# Interface substitutions in an antibody Fv designed against a phosphopantetheine binding protein

The target was a phosphopantetheine binding protein from Streptomycetaceae. Its site comprised a largely helical surface and adjoining loop residues, with a hydrophobic patch beside a cluster of acidic side chains.

Target sequence: MTAPMSSGPTLQEFTALCADILGVPELAPESNFFDEGGDSISAARLAVELDERWELQIDMFEIFTAANIHELHSGMSEALSVE

Starting Fv: VH: EVQLQQSGAELVKPGASVKLSCTASGFNLVFSNMHWVKQRPEQGLEWIGRIEVIFRDAKYDPKFQGKATITADTSSNTAYLQLSSLTSEDTAVYYCARSRHFRYWGQGTTLTVSS VL: DIVLTQSQKFMSTSVGDRVSVTCKASQNVGSDLAWYQQKPGQSPKALIYSASSRASGVPDRFTGSGSGTDFTLTISNVQSEDLAEYFCQQNSRYPFTFGGGTKLEIK

Predicted structure:
Amino acid sequence: MTAPMSSGPTLQEFTALCADILGVPELAPESNFFDEGGDSISAARLAVELDERWELQIDMFEIFTAANIHELHSGMSEALSVE
Amino acid sequence: EVQLQQSGAELVKPGASVKLSCTASGFNLVFSNMHWVKQRPEQGLEWIGRIEVIFRDAKYDPKFQGKATITADTSSNTAYLQLSSLTSEDTAVYYCARSRHFRYWGQGTTLTVSS
Amino acid sequence: DIVLTQSQKFMSTSVGDRVSVTCKASQNVGSDLAWYQQKPGQSPKALIYSASSRASGVPDRFTGSGSGTDFTLTISNVQSEDLAEYFCQQNSRYPFTFGGGTKLEIK
Repeated sequence: MTAPMSSGPTLQEFTALCADILGVPELAPESNFFDEGGDSISAARLAVELDERWELQIDMFEIFTAANIHELHSGMSEALSVE
Repeated sequence: EVQLQQSGAELVKPGASVKLSCTASGFNLVFSNMHWVKQRPEQGLEWIGRIEVIFRDAKYDPKFQGKATITADTSSNTAYLQLSSLTSEDTAVYYCARSRHFRYWGQGTTLTVSS
Repeated sequence: DIVLTQSQKFMSTSVGDRVSVTCKASQNVGSDLAWYQQKPGQSPKALIYSASSRASGVPDRFTGSGSGTDFTLTISNVQSEDLAEYFCQQNSRYPFTFGGGTKLEIK
């Protein structure tokens, strides 16, 4: 199965979104969202922006439990391909 | 599948208020921005406003400030548009839409304000 | 407010033709412009988002182009089912605004 024409962000787009929400100029994909200043409010903002920009809804539990931004993005991409 | 099911047509008197509903299925309303749009044949499409549901934060076109109130109930996955002090200018079809790209629209609710 | 002007209110064409619907924004909206199709008696349907990205299920004969202030929806090989009104809409800044619409008649 080829990946569907993506309705979700690329890793670069996702990392930039996280940086914007956290108010930092840039992030490494290996960074943890919460170590970089994230909290439950910024996690909710991330969820809203994913829906607003890509109509992609993820479980908030996944945002809280991912080791880093790259892992969170990979989980989203795998969830999209299951369908 | 994503669907937005709107409440049925309304016939109301001038001066009254009405509350229109938009029930979402196939996604969780809590993480969405829900938008409302007014359509009249000669005036086209007008954005009324939107609610950022999780934050209970509504934003309106200034033309609808005081006229429209947008709310949501996450337990029923339903957004609402309340219109007050109705006049003939409020006679229109009202649509709800999900997210900023308006990819998903409700079927529309016809409101008729008549004495 | 950002005013969107669709200078042609009505256009008439024939099956197989190519038509272009234009939309001009009063301020720079970047690529934050969408196109909607509304057939008689129906809700608007998304055609194009982000100026040039085709919505799911939209035939490739519908093409969006432009950025900044000048935008075009092009319909190649027009079909009889393309009888509709076409609206542009900006989502760059609140309040979101719509163009006045262009009604396409198919001869």

All structures and binding effects described here were computational predictions rather than measurements. Residues were numbered sequentially along each chain, not by an antibody convention.

In the starting design, heavy-chain Phe31 and Phe55 lay against target Ala44, Arg45, Ala47 and Met60, while CDR-H3 engaged target Asp51, Glu52, Arg53 and Glu55. Each variant was made from the best design so far, termed the parent, and compared with it.

## 1. Heavy-chain E52Q and R98N

Our model suggested that heavy-chain E52Q with R98N hindered recognition of the target. Heavy-chain Glu52 and Arg98 had formed salt bridges with target Arg45 and Asp51, respectively, whereas the neutral amides only grazed the surface. Losing one or both ion pairs probably accounted for the decline, and the starting design was retained.

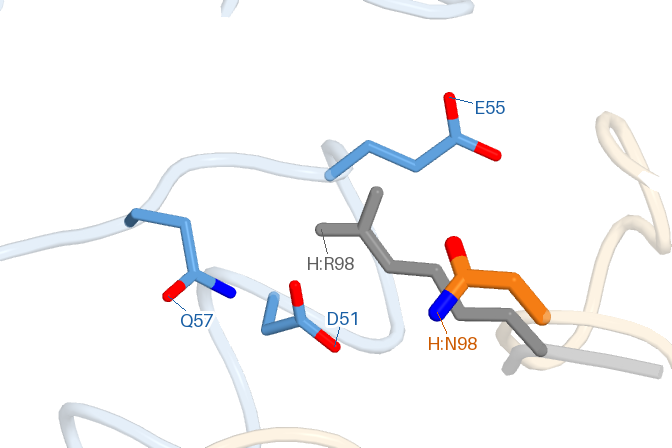
Heavy-chain R98N beside target Asp51, Glu55 and Gln57, with the old side chain in gray, the new in orange and target residues in blue. Only one of the repeated predictions is pictured each time, with dashes for its possible hydrogen bonds; the text goes by what most predictions agree on, which may be fewer bonds.

## 2. Heavy-chain I54V and light-chain F96W

The Fv carrying heavy-chain I54V and light-chain F96W outperformed the parent in predicted binding and replaced it. Heavy-chain residue 54 remained marginal to the interface, and light-chain Trp96 gained only a glancing contact with target Glu52. Heavy-chain Phe31, however, extended its packing to target Ala44 and Val48, suggesting an indirect benefit.

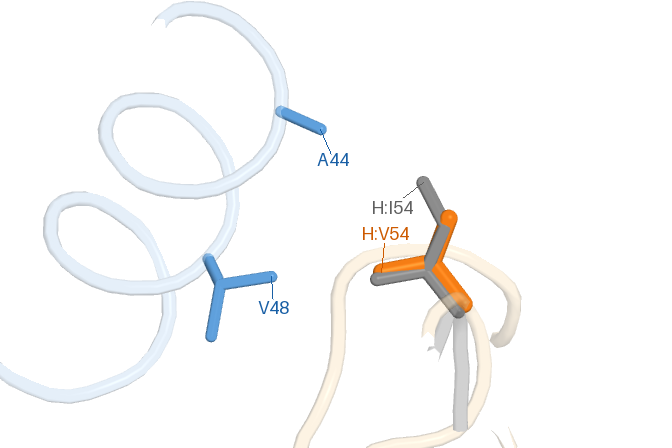
Heavy-chain I54V beside target Ala44 and Val48.

## 3. Heavy-chain N33S and light-chain A55F

With heavy-chain N33S and light-chain A55F, predicted affinity was higher, and both were carried forward. The smaller heavy-chain Ser33 lost packing against target Glu52 but still hydrogen-bonded to it. Light-chain Phe55 reached target Met5, which alanine had not. Aromatic rings pair well with methionine, so this contact may have contributed.

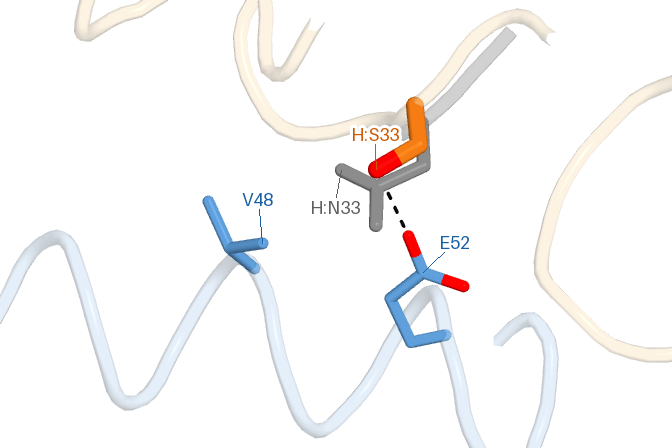
Heavy-chain N33S beside target Val48 and Glu52.

## 4. Heavy-chain N28T and V30L, light-chain S31T and S53N

Modelling indicated that heavy-chain N28T and V30L with light-chain S31T and S53N left recognition essentially unaffected, and they were not adopted. Heavy-chain residue 28 bonded to target Gln57 through its backbone, an interaction that threonine preserved. The other three positions made no stable target contact before or after.

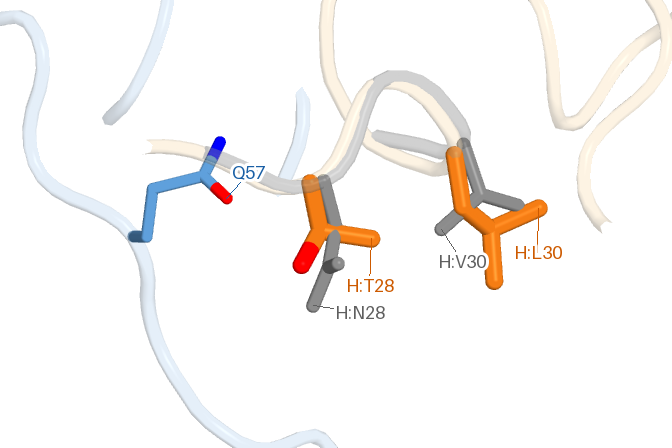
Heavy-chain N28T and V30L with target Gln57.

## 5. Heavy-chain F55M and R103L

The variant bearing heavy-chain F55M and R103L fell far short of the parent in computed binding. Heavy-chain Met55 kept the ring's contacts with target Ala44 and Arg45 but not Val48. Heavy-chain Leu103 rested against target Pro4 and Glu55 but could not reproduce arginine's salt bridge to the latter. Either loss could have been responsible.

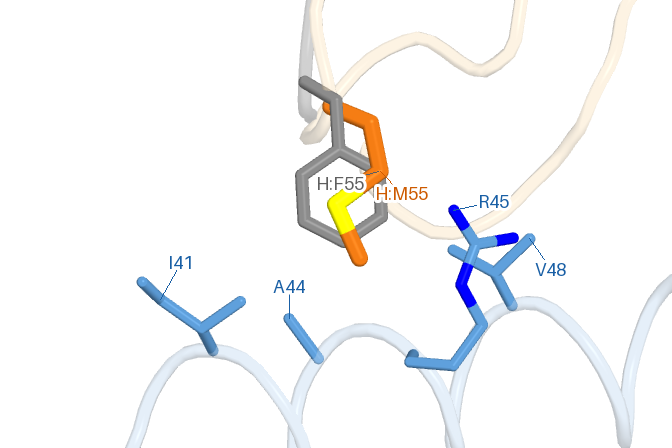
Heavy-chain F55M beside target Ile41, Ala44, Arg45 and Val48.

## 6. Heavy-chain E52V, H101Y and F102L, light-chain R93G

For heavy-chain E52V, H101Y and F102L with light-chain R93G, modelled affinity was higher, and this variant became the parent. Heavy-chain Val52 gave up the salt bridge to target Arg45 but still covered Val48, and it removed a negative charge near target Glu52. Relief of that repulsion plausibly helped, although no substitution was tested alone.

Heavy-chain Tyr101 lay against target Met5 and Arg53 as histidine had, without the hydrogen bond to the Arg53 backbone. Heavy-chain residue 102 and light-chain residue 93 remained without persistent contacts.

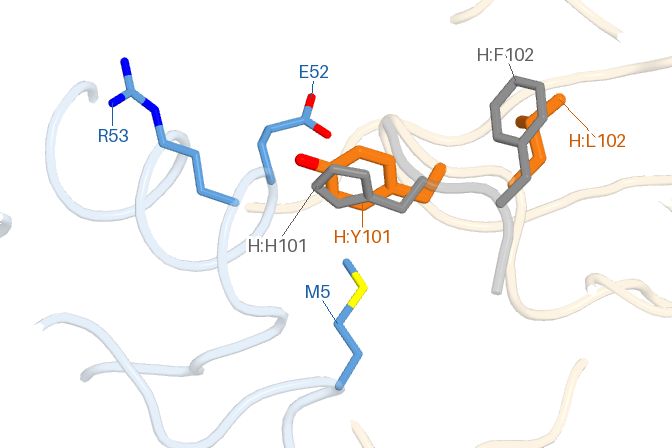
Heavy-chain H101Y and F102L with target Met5, Glu52 and Arg53.

## 7. Heavy-chain G26L, F55H, R100L and Y101S

Our model suggested that heavy-chain G26L, F55H, R100L and Y101S severely hindered recognition. The variant could not be placed reliably on the target, leaving its contacts unknown. In the parent, heavy-chain Phe55 and Tyr101 had supplied aromatic packing, and Arg100 a salt bridge to target Glu49. Replacing them together probably removed too much support.

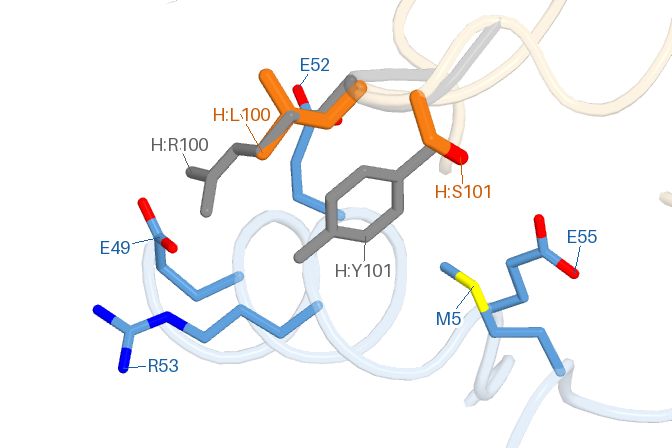
Heavy-chain R100L and Y101S, superimposed on the parent's pose, with target Met5, Glu49, Glu52, Arg53 and Glu55.

## 8. Heavy-chain V52I and light-chain S92D

The Fv carrying heavy-chain V52I and light-chain S92D roughly matched the parent in predicted binding and was not kept. Isoleucine met target Val48 as valine had, apparently gaining little from its extra carbon. Light-chain residue 92 made no lasting contact in either form.

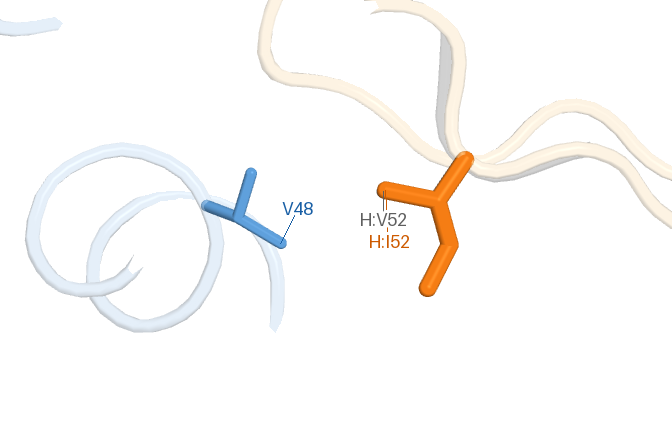
Heavy-chain V52I beside target Val48.

## 9. Heavy-chain R100T and light-chain F55Y

With heavy-chain R100T and light-chain F55Y, expected affinity was lower than the parent's. Heavy-chain Thr100 kept the backbone hydrogen bond to target Glu52 and added another, but lost the packing there and the salt bridge to target Glu49. Light-chain Tyr55 no longer engaged target Met5. The added hydrogen bond seemingly could not offset these losses.

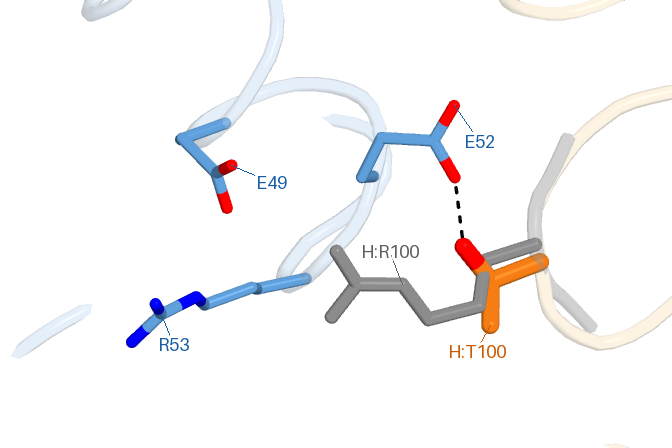
Heavy-chain R100T beside target Glu49, Glu52 and Arg53.

## 10. Heavy-chain F31L, V52L, R100K and Y101R

Heavy-chain F31L, V52L, R100K and Y101R were predicted to have little net effect on recognition, so the parent stood. The Fv shifted on the target, losing its contacts with target Met5 and its salt bridge to Glu49, and heavy-chain Leu31 missed target Val48.

In exchange, heavy-chain Leu52, Lys100, Ser33 and His35 made additional contacts with target Glu52, and heavy-chain Arg101 paired with target Glu55 and bonded to the Arg53 backbone. Gains around the acidic cluster appeared to balance the losses.

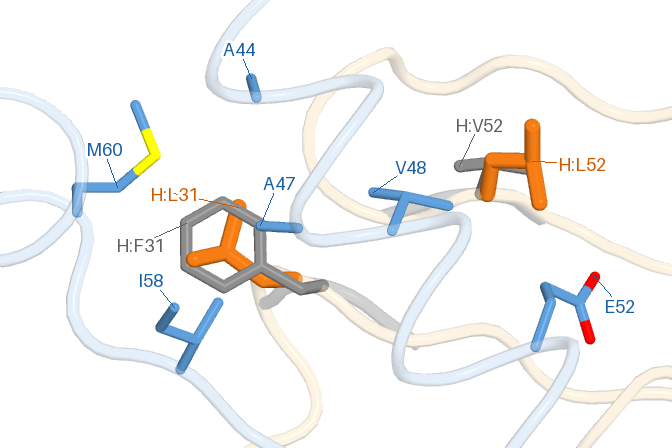
Heavy-chain F31L and V52L with target Ala44, Ala47, Val48, Glu52, Ile58 and Met60.

## 11. Heavy-chain V52I and light-chain S31T

The variant bearing heavy-chain V52I and light-chain S31T was comparable to the parent in computed binding and was set aside. Isoleucine again preserved the contact with target Val48, while light-chain residue 31 stayed outside the interface. Valine and isoleucine thus seemed interchangeable at heavy-chain position 52.

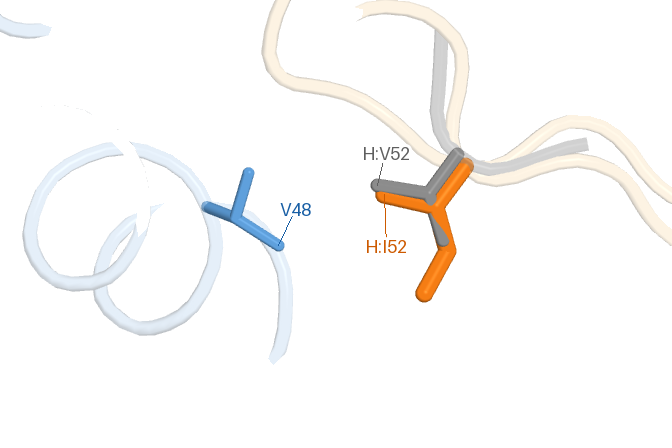
Heavy-chain V52I with target Val48.

## 12. Heavy-chain R103L and Y104L

For heavy-chain R103L with Y104L, predicted affinity was far lower. Heavy-chain Leu103 put a nonpolar group against target Glu55 in place of a salt bridge, whereas heavy-chain residue 104 only brushed that glutamate in either form. Together with variant 5, this implicated the arginine's charge, although R103L was never tested alone.

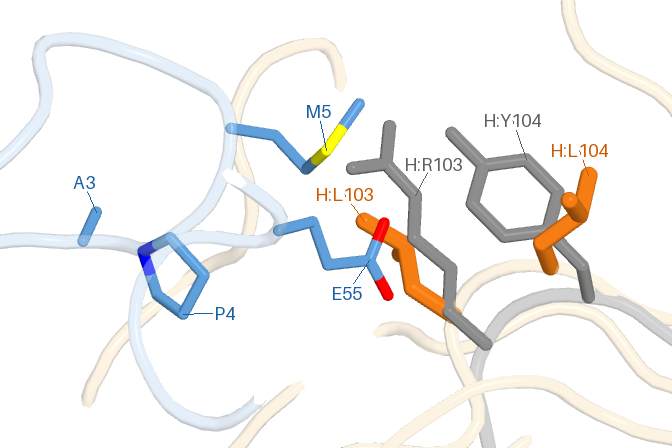
Heavy-chain R103L and Y104L with target Ala3, Pro4, Met5 and Glu55.

## 13. Heavy-chain F31L and S33R

Our model suggested that heavy-chain F31L with S33R greatly impaired recognition. Phenylalanine had spanned target Ala44, Ala47, Val48 and Met60, but leucine reached only Ala47. Heavy-chain Arg33 replaced serine's hydrogen bond with salt bridges to target Glu49 and Glu52. Because leucine had covered more of the patch in variant 10, the bulky arginine may have interfered with its seating.

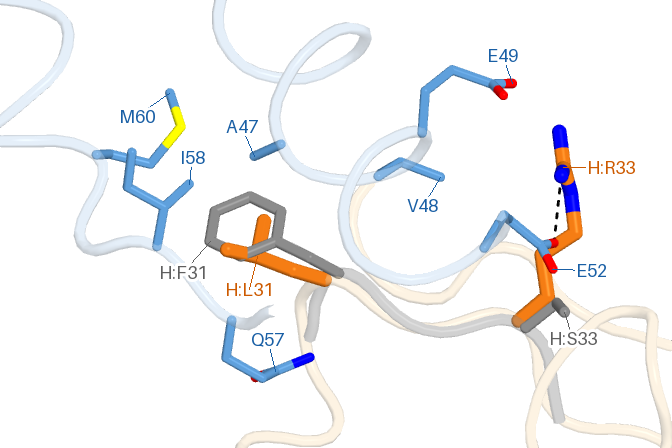
Heavy-chain F31L and S33R with target Ala47, Val48, Glu49, Glu52 and Met60.

## 14. Heavy-chain F31Y and S99K

The Fv carrying heavy-chain F31Y and S99K greatly underperformed the parent in modelled binding. Tyrosine kept most of the hydrophobic patch but lost target Ala44. Where serine had scarcely made contact, lysine bonded to the backbone of target Glu52 and paired with Glu55. However, heavy-chain Arg100 and Tyr101 lost packing against target Glu52 and Met5, respectively. Crowding in CDR-H3 or burial of the new hydroxyl may have been costly, but the contacts did not fully explain so large a decline.

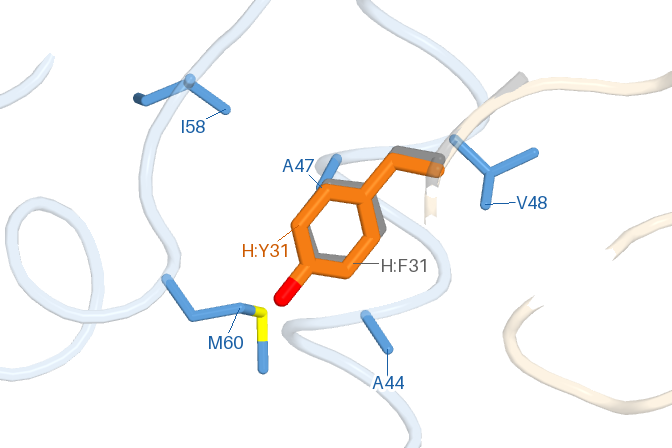
Heavy-chain F31Y beside target Ala44, Ala47, Val48, Ile58 and Met60.

## 15. Heavy-chain F55E and Y101F

With heavy-chain F55E and Y101F, computed affinity was far below the parent's. The glutamate lost the ring's packing against target Ala44 and Arg45 and formed no salt bridge with that arginine. Heavy-chain Phe101 also lost tyrosine's close contacts with target Met5 and Arg53. Both flanks of the interface appeared to have loosened.

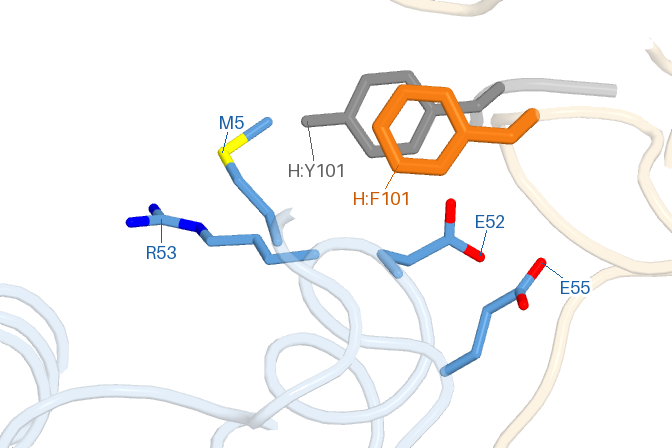
Heavy-chain Y101F beside target Met5, Glu52, Arg53 and Glu55.

## 16. Heavy-chain F27N, F31Y, R98Y and S99Y

Modelling indicated that heavy-chain F27N, F31Y, R98Y and S99Y strongly hindered recognition, and no dependable complex emerged. In the parent, heavy-chain Phe27 had rested on target Gln57, heavy-chain Phe31 had covered the hydrophobic patch, and heavy-chain Arg98 had paired with target Asp51. Lost charge and added bulk were plausible causes, but could not be checked structurally.

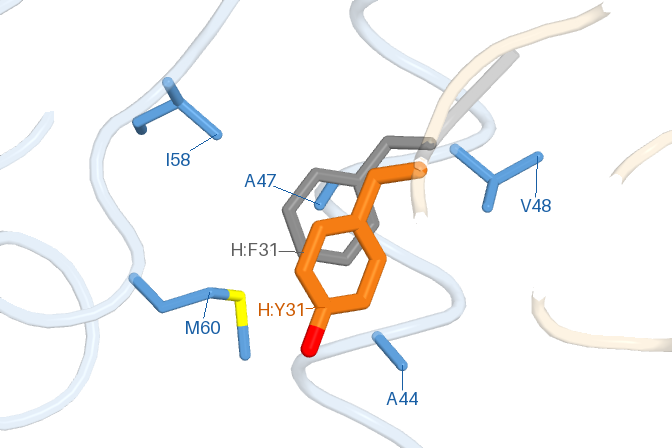
Heavy-chain F31Y with target Ala44, Ala47, Val48, Ile58 and Met60.

## 17. Heavy-chain F31L and light-chain F55Y

The variant bearing heavy-chain F31L and light-chain F55Y underperformed the parent in predicted binding. Leucine retained target Ala47 and Met60 but lost Ala44 and Val48, while tyrosine this time kept the contact with target Met5. Reduced coverage of the patch was a likely cause, although both variants containing light-chain F55Y had declined, so its hydroxyl may also have contributed.

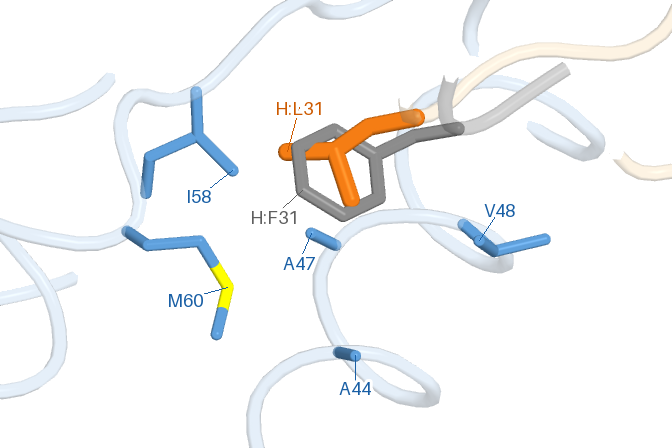
Heavy-chain F31L beside target Ala44, Ala47, Val48, Ile58 and Met60.

## The resulting design and the target's preferences

Variant 6 was the best design, with predicted binding far better than that of the starting Fv. It carried heavy-chain N33S, E52V, I54V, H101Y and F102L, and light-chain A55F, R93G and F96W.

Final Fv: VH: EVQLQQSGAELVKPGASVKLSCTASGFNLVFSSMHWVKQRPEQGLEWIGRIVVVFRDAKYDPKFQGKATITADTSSNTAYLQLSSLTSEDTAVYYCARSRYLRYWGQGTTLTVSS VL: DIVLTQSQKFMSTSVGDRVSVTCKASQNVGSDLAWYQQKPGQSPKALIYSASSRFSGVPDRFTGSGSGTDFTLTISNVQSEDLAEYFCQQNSGYPWTFGGGTKLEIK

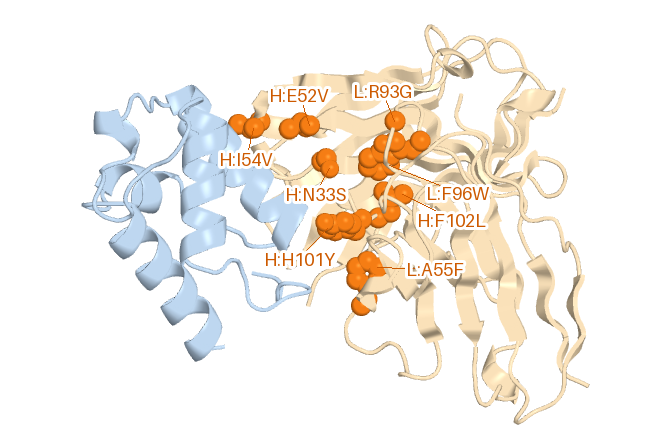
The final complex, with the target in pale blue, the Fv in pale orange and side chains differing from the start as orange spheres.

The predictions favored nonpolar coverage of the target's Ala44, Ala47, Val48 and Met60 patch, supplied by phenylalanine at heavy-chain positions 31 and 55 and a branched aliphatic residue at 52. Beside it, they favored positive charges facing the acidic cluster, with heavy-chain Arg98, Arg100 and Arg103 pairing with target Asp51, Glu49 and Glu55, respectively. Small hydrogen-bonding residues at heavy-chain positions 32 and 33 served target Asp51 and Glu52. Heavy-chain Tyr101 and light-chain Tyr49 and Phe55 gathered aromatic rings around target Met5, although a shifted pose with additional polar contacts fared similarly without that packing.

The predictions disfavored variants that neutralized those arginines, replaced heavy-chain Phe55, or altered heavy-chain Phe31 without compensation elsewhere. They also disfavored variants with large side chains at heavy-chain position 33 or 99, even when new salt bridges formed. Since substitutions were always combined, these preferences remained inferences, but together they favored adding charge only where hydrophobic packing was largely preserved.